# Reading a minibinder's interface with adenosylcobinamide kinase

The target is adenosylcobinamide kinase from Halalkalibacter oceani, an enzyme of the vitamin B12 coenzyme pathway.

Target sequence, possibly one domain of the protein: MICFMTGGVRSGKSRYAEQRAIELAQKKDCRLHYLATSAVYDGEMEQRVNFHQQQRQASGQNWHVWEQERNVDTLLAQIDKQDVVLLDCVTTLVSNELFYGWERGEERWRDADYQRKVVAKLTALFTQLAADYQAVIVSNEVTSDLPVADEGTFVYQRILGQLHCELVALADEAIELECGVPCWKKGGRVC

The site spans helices and loops and mixes aromatic, small polar and acidic side chains. It faces a 63-residue minibinder.

Starting binder: MTVEEVLELAAKGDSFPTAFPAYMRLLRFIKENPELAKNPKVREQLKALREYLSRIFKGGFHD

Structure prediction before any mutation:
Amino acid sequence: MICFMTGGVRSGKSRYAEQRAIELAQKKDCRLHYLATSAVYDGEMEQRVNFHQQQRQASGQNWHVWEQERNVDTLLAQIDKQDVVLLDCVTTLVSNELFYGWERGEERWRDADYQRKVVAKLTALFTQLAADYQAVIVSNEVTSDLPVADEGTFVYQRILGQLHCELVALADEAIELECGVPCWKKGGRVC
Amino acid sequence: MTVEEVLELAAKGDSFPTAFPAYMRLLRFIKENPELAKNPKVREQLKALREYLSRIFKGGFHD
């Protein structure tokens, strides 16, 4: 099952995602996994995850933290299928995969075959999460009112938008968060 | 890769495929060495990158 959440800075997205993951884990008494796709994950969320691990014996919460920028699908073999996975976030994951080699001046993202391989890899990850896990998946929305400045921005926005559409289609719940207020797009109340 | 090399790439980057990864790499450097948050060159570059990224992502970037 997938709960897909989008929102911007100060939307409360991280707090809402953590709480939803805890609710899912408590209902089935299973483990919690936090998949950090970059160092840009919310520092408040990191503190909560670490605090829960330290309180494992006292609180009954058991967070596992995985830090991996690319090929996140390879982590799933180490995660029990009944467990809860919080993927934070699709925004950085797409960048990590698409712009791999940026520090060496590589521009694989210009290659249409490479773009298709990135989309296929991430679609397969989301399909597996939907089929075999309890997933809370976090992402950001891009603005629709900014002129596209360069080809790289255009490619990124198109791929992210395509993957967001796929995630909404796969999801049992789809939530947009604005200023800490959830707006259910699927599987709940519409705000 | 060094902080100075990332700052140089970010300063040359006028495109998203460099700017976004560079921003995330700088944040990792600060997480590993919090004193870097006080470095004037790092602070200036992060501010510029945040402003750039805020034009792309609705409501800004990351909570």

All structures and binding effects here are computed, and only experiments could confirm them. Each mutant is made from the parent, the best design so far, and compared with it. Substitutions always refer to the binder.

## Helix 2 and the tail

How does p.Phe16Asn/p.Pro17Tyr alter the way the binder recognises the target?

Result: Predicted recognition worsens greatly. In the parent's helix 2, Phe16 rests against target Phe99, Thr153 and Tyr156, and Pro17 against Phe99, Trp109 and Gly152. The mutant has no reliable bound model. Making one position polar and the other bulky may spoil this nonpolar fit, though their effects cannot be separated here.

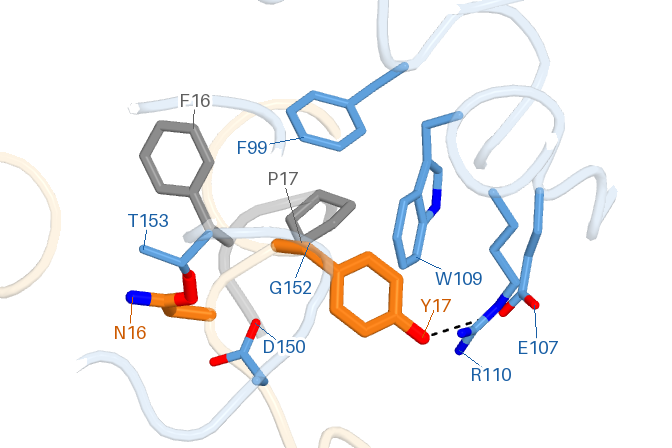
The p.Phe16Asn/p.Pro17Tyr site near target Phe99, Trp109 and Thr153, with old side chains gray, new ones orange and target residues blue. Here and below, any dashes link polar atoms that lie close in one sampled model; the text counts only contacts that most of the models share.

Can you tell whether p.Arg25Glu/p.Gly60Asp improves or worsens binding?

Result: It worsens predicted binding sharply. Helix 2's Arg25 lies against target Trp102, whereas Glu25 finds no stable partner. In the tail, Asp60 only grazes target Val9 and Arg10. New backbone hydrogen bonds appear elsewhere, but binder Met1, Pro21 and Met24 lose packing. Negative charge near target Glu103 may contribute.

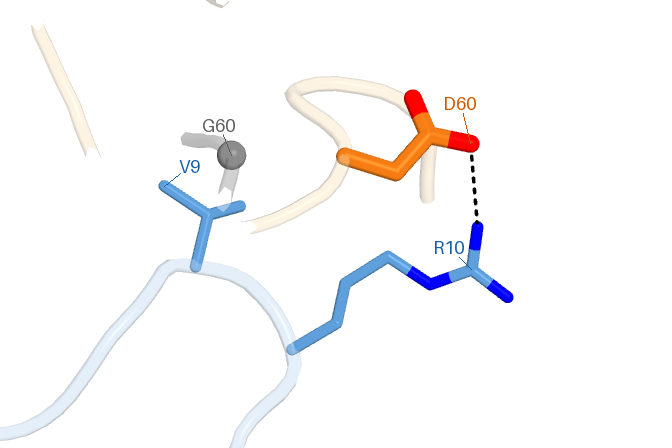
The p.Gly60Asp substitution beside target Val9 and Arg10.

How would you describe the impact of p.Pro17Met/p.Phe61Ile on binding?

Result: Negative, the prediction suggests. Met17 keeps target Phe99 and Trp109 but loses Gly152. The tail's Phe61 leans on target Thr91, while Ile61 merely brushes Val9. Both replacements are hydrophobic, so shape may be what matters.

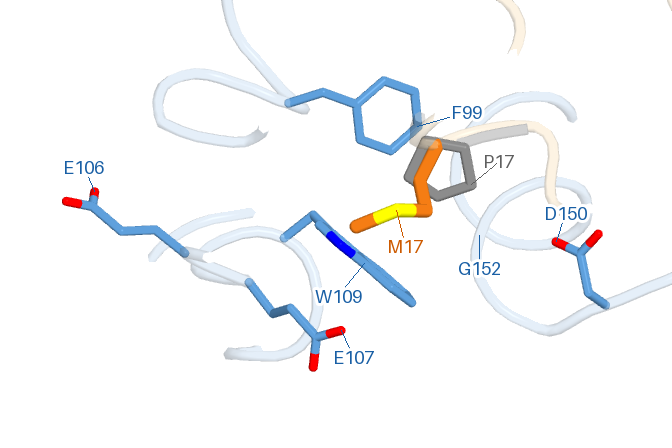
The p.Pro17Met substitution with target Phe99, Trp109 and Gly152.

## Helix 4 and the amino-terminal region

How does p.Tyr52Asn change recognition?

Result: Modelled recognition becomes much worse. Tyr52, in helix 4, hardly reaches target Asp150 and Thr153, yet the mutant cannot be placed confidently. Such light contact does not explain the loss; the ring may support the binder's own fold.

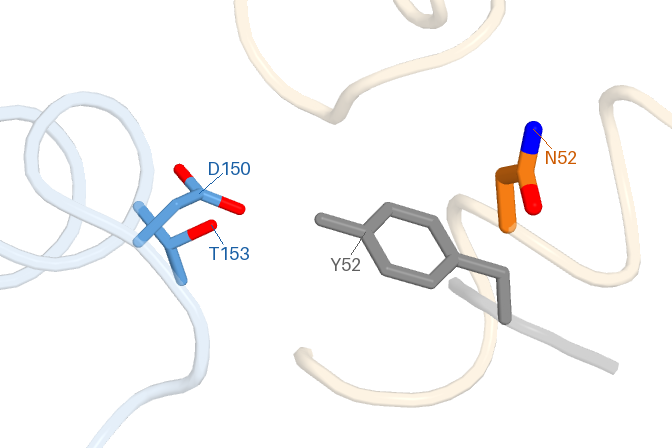
The p.Tyr52Asn substitution near target Asp150 and Thr153.

Does p.Met1Arg/p.Ser15Thr improve or worsen binding?

Result: It is predicted to worsen it greatly. Met1 lies against target Glu103, and Ser15, in the loop before helix 2, skims Asp150. Arginine might seem a natural partner for glutamate, but no dependable complex emerges. These contacts leave the cause unclear.

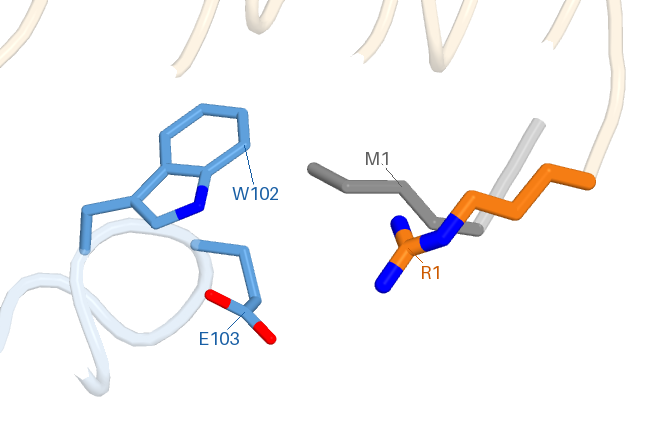
The p.Met1Arg substitution near target Trp102 and Glu103, with the mutant laid onto the parent's pose.

What is the impact of p.Phe16Ala on binding?

Result: Strongly negative, by prediction. Alanine removes the ring that meets target Phe99, Thr153 and Tyr156, and the binding arrangement becomes uncertain. This substitution stands alone, so it points directly to Phe16, probably because its broad face buries nonpolar surface that a methyl group cannot cover.

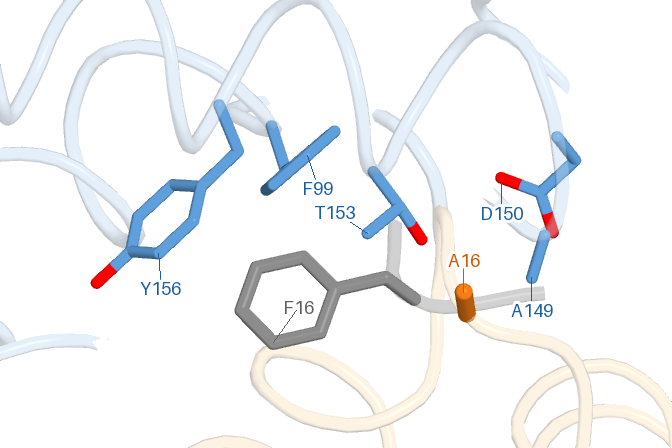
The p.Phe16Ala substitution among target Phe99, Thr153 and Tyr156.

## Charged positions and nearby packing

How does p.Lys31Arg/p.Arg55Lys alter recognition?

Result: Predicted recognition improves, and this mutant becomes the parent. Lys31, in helix 2, forms salt bridges with target Glu46 and Glu67; Arg31 retains the Glu67 pairing. Helix 4's Arg55 has a backbone hydrogen bond to target Thr143, which Lys55 only grazes. Binder Phe61 now settles against target Val9. Both charges are conserved, but the contacts do not readily explain the gain, and neither substitution can take sole credit.

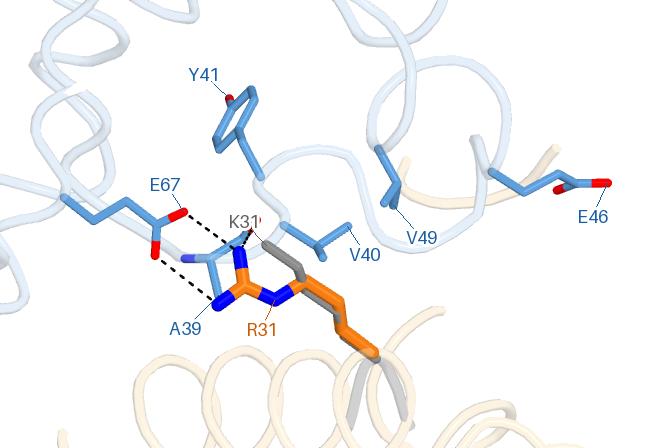
The p.Lys31Arg substitution near target Ala39, Glu46 and Glu67.

Can you tell whether p.Phe16Lys/p.Arg28Met helps or harms binding?

Result: It harms predicted binding severely, leaving no trustworthy pose. In this parent, Phe16 adds a backbone hydrogen bond to target Asp150 to its aromatic packing, and helix 2's Arg28 pairs with target Glu69. The mutant puts charge into a nonpolar patch and removes it from a salt bridge. Given the alanine result, losing Phe16 could be enough.

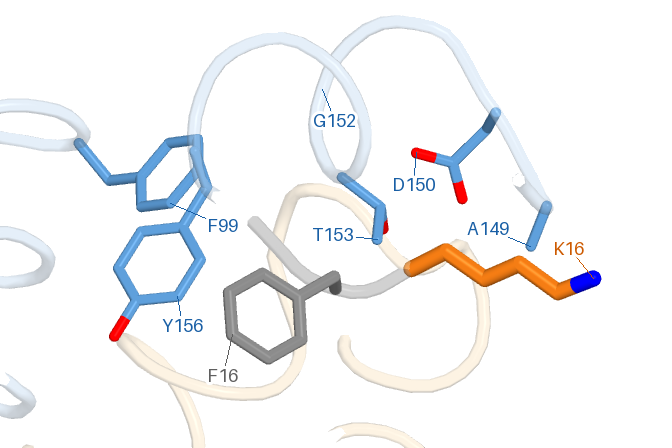
The p.Phe16Lys substitution near target Phe99, Asp150 and Tyr156.

How would you describe the effect of p.Leu9Phe/p.Phe61Tyr?

Result: Most likely negative for predicted binding. In helix 1, Phe9 meets target Trp102 and Glu103, as leucine does. Tyr61 trades firm contact with target Val9 for glancing approaches to Val9, Thr91, Thr92 and Asn140. A looser tail is a possible cause, although position 9 may share responsibility.

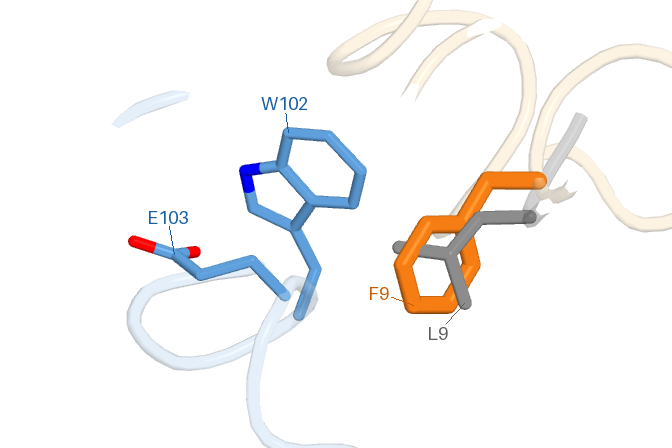
The p.Leu9Phe substitution beside target Trp102 and Glu103.

## Around the start of helix 2

How does p.Asp14Asn affect recognition?

Result: Computed recognition deteriorates greatly. Asp14, in the loop leading into helix 2, scarcely touches target Asp150. Removing a negative charge there looks harmless, yet the mutant has no convincing bound pose. The contacts offer no explanation; aspartate may help organise the binder's loop.

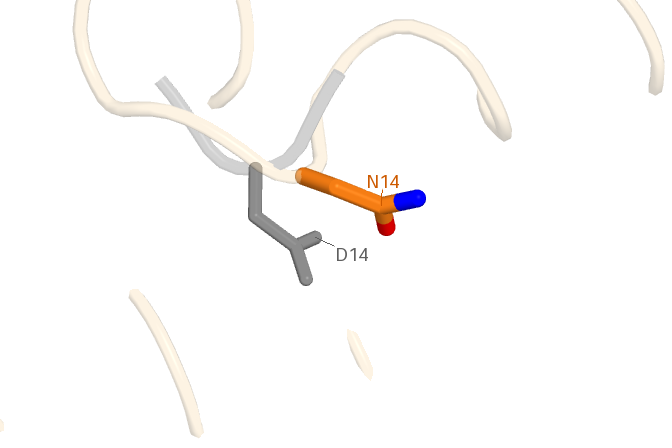
The p.Asp14Asn substitution, with no target residue close enough to be drawn.

Does p.Pro17Phe improve or worsen binding?

Result: It worsens predicted binding drastically. Proline nestles against target Phe99, Trp109 and Gly152, whereas phenylalanine leaves the complex uncertain. Tyrosine and methionine also appear here in poorer mutants, but this one isolates the position. Proline's compact ring probably suits the space, and its rigidity may steady the helix's first turn.

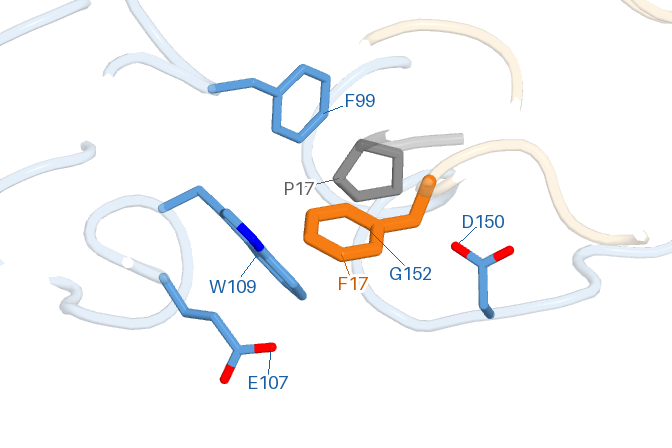
The p.Pro17Phe substitution with target Phe99, Trp109 and Gly152.

## The central face and adjoining loops

What impact does p.Lys55Glu have on binding?

Result: A large negative one is predicted. Lys55 only skims target Thr143. Glu55 gains packing against target Leu146, while binder Phe16 loses its backbone hydrogen bond to target Asp150. Since arginine and lysine both serve here, the charge reversal may be unwelcome at a site bearing several acidic residues.

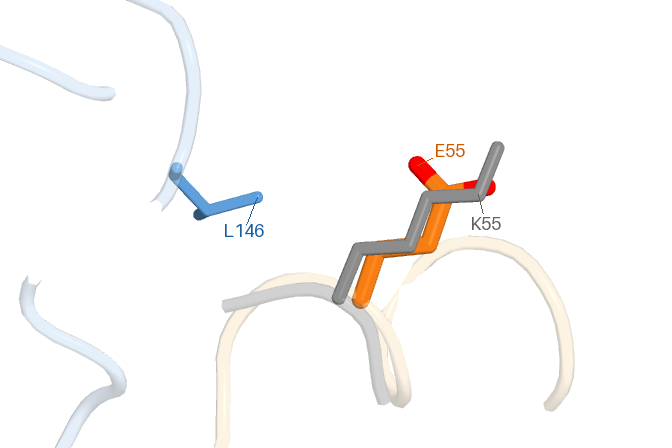
The p.Lys55Glu substitution beside target Leu146.

How does p.Phe20His alter recognition?

Result: Predicted recognition worsens greatly. Phe20, in helix 2, covers target Thr91 and Ser95, and with histidine no reliable placement is found. Although these target residues carry hydroxyl groups, the patch seems to prefer a broad hydrophobic ring to a smaller polar one.

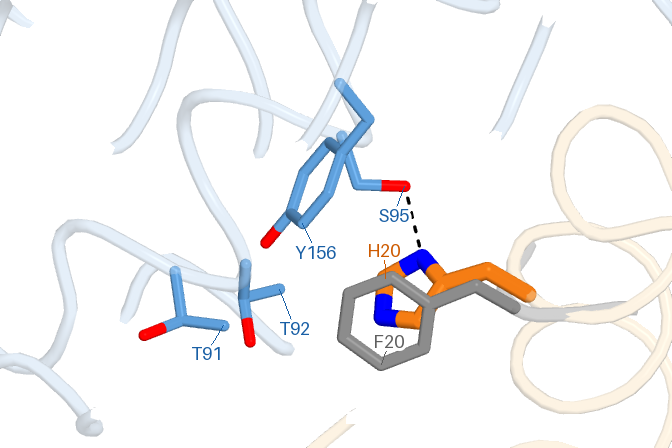
The p.Phe20His substitution near target Thr91, Thr92, Ser95 and Tyr156.

Can you tell whether p.Arg50Ala/p.Phe57Tyr improves or worsens binding?

Result: It worsens modelled binding considerably. Alanine gives up Arg50's faint contact from helix 4 to target Gly43. In the following loop, Tyr57 keeps target Thr91 and Val142 but replaces packing on Tyr156 with a hydrogen bond. Binder Met1, Phe16 and Phe20 also lose contacts. The hydroxyl may disturb the fit, though Ala50 could contribute.

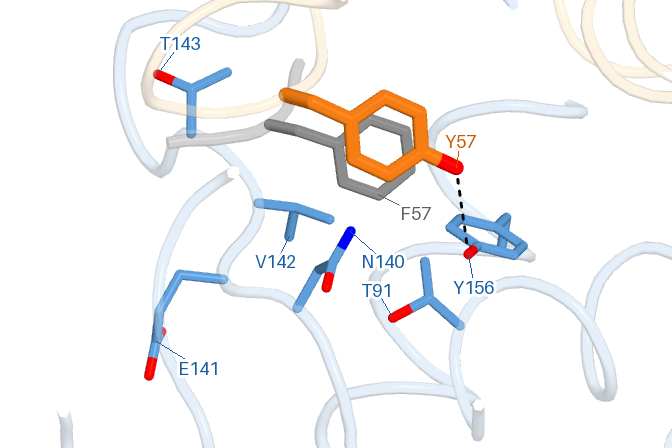
The p.Phe57Tyr substitution with target Thr91, Val142 and Tyr156.

## The face toward target Trp102

How would you describe the impact of p.Ala22Tyr/p.Arg28Lys?

Result: Strongly negative for predicted binding. The binder adopts a different pose. Ala22, in helix 2, sits against target Trp102, but Tyr22 meets Leu146 instead. Lys28 has no lasting partner where arginine pairs with target Glu69. Crowding at Trp102, loss of the salt bridge, or both may drive the shift.

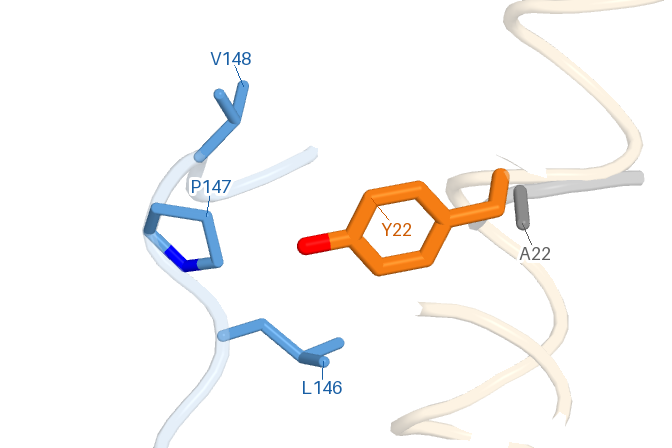
The p.Ala22Tyr substitution near target Leu146, Pro147 and Val148, with the old binder laid onto the new pose.

How does p.Thr18Val change recognition?

Result: Predicted recognition improves, and this mutant is the new parent. Thr18, in helix 2, presses against target Trp102, whereas Val18 touches it only lightly, so closer packing is not the explanation. Valine replaces a hydroxyl with a methyl group at similar size, which may better suit the surroundings of the tryptophan.

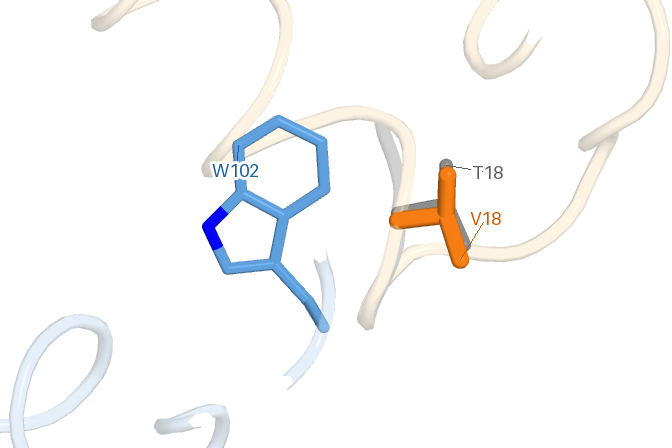
The p.Thr18Val substitution beside target Trp102.

Does p.Arg25Lys/p.Ala48Ile improve or worsen binding?

Result: Neither; it looks neutral in the prediction, and the parent stays. Lys25 preserves packing on target Trp102 but lacks arginine's salt bridge to Glu103. Position 48, in helix 4, has no stable target contact with either residue. That salt bridge seems dispensable, unless isoleucine compensates for it.

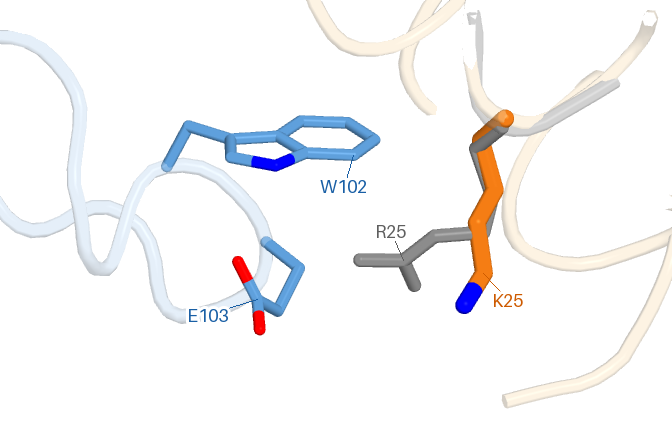
The p.Arg25Lys substitution with target Trp102 and Glu103.

## What this target wants from a binder

The best design carries p.Thr18Val/p.Lys31Arg/p.Arg55Lys. It is predicted to bind better than the starting binder, with a confidently modelled interface.

Final binder: MTVEEVLELAAKGDSFPVAFPAYMRLLRFIRENPELAKNPKVREQLKALREYLSKIFKGGFHD

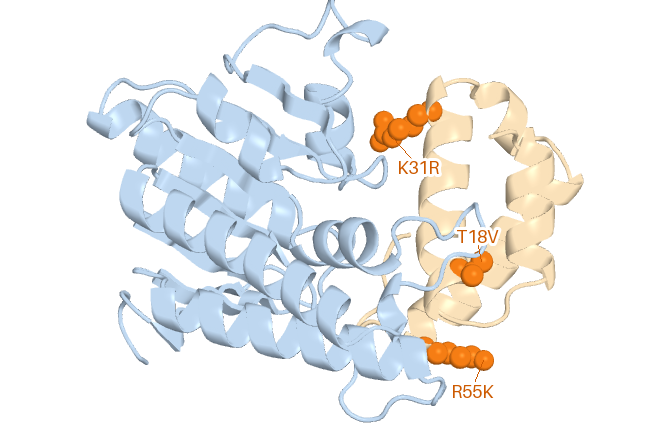
The final complex, with the target pale blue, the binder pale orange and side chains that differ from the start as orange spheres.

The predictions favor a closely fitted nonpolar face on helix 2. Binder Phe16 supplies a large ring for target Phe99, Thr153 and Tyr156, Pro17 a compact one beside Trp109, and Phe20 a hydrophobic cover for Thr91 and Ser95. Binder Leu9, Pro21 and Ala22 gather around target Trp102, with valine preferred to threonine at nearby position 18.

Around this core, the models favor positive side chains. In the final complex, binder Arg25 pairs with target Glu103, Arg28 with Glu69, and Arg31 now with Glu46, while also hydrogen bonding to the backbone of Ala39. Lysine appears acceptable at 25. Farther along, binder Ile56 and Lys58 make backbone hydrogen bonds with target Thr143 and Glu141, and Phe57 packs between them against Thr91, Val142 and Tyr156.

The clearest things to avoid, by these predictions, are shrinking Phe16, enlarging Pro17, making Phe20 polar and placing glutamate at 55. Paired substitutions also suggest caution with an acid at 25, bulk at 22, and replacements for Arg28, Phe57 or Phe61. Finally, the predictions favor keeping binder Asp14 and Tyr52, even though both make little contact with the target.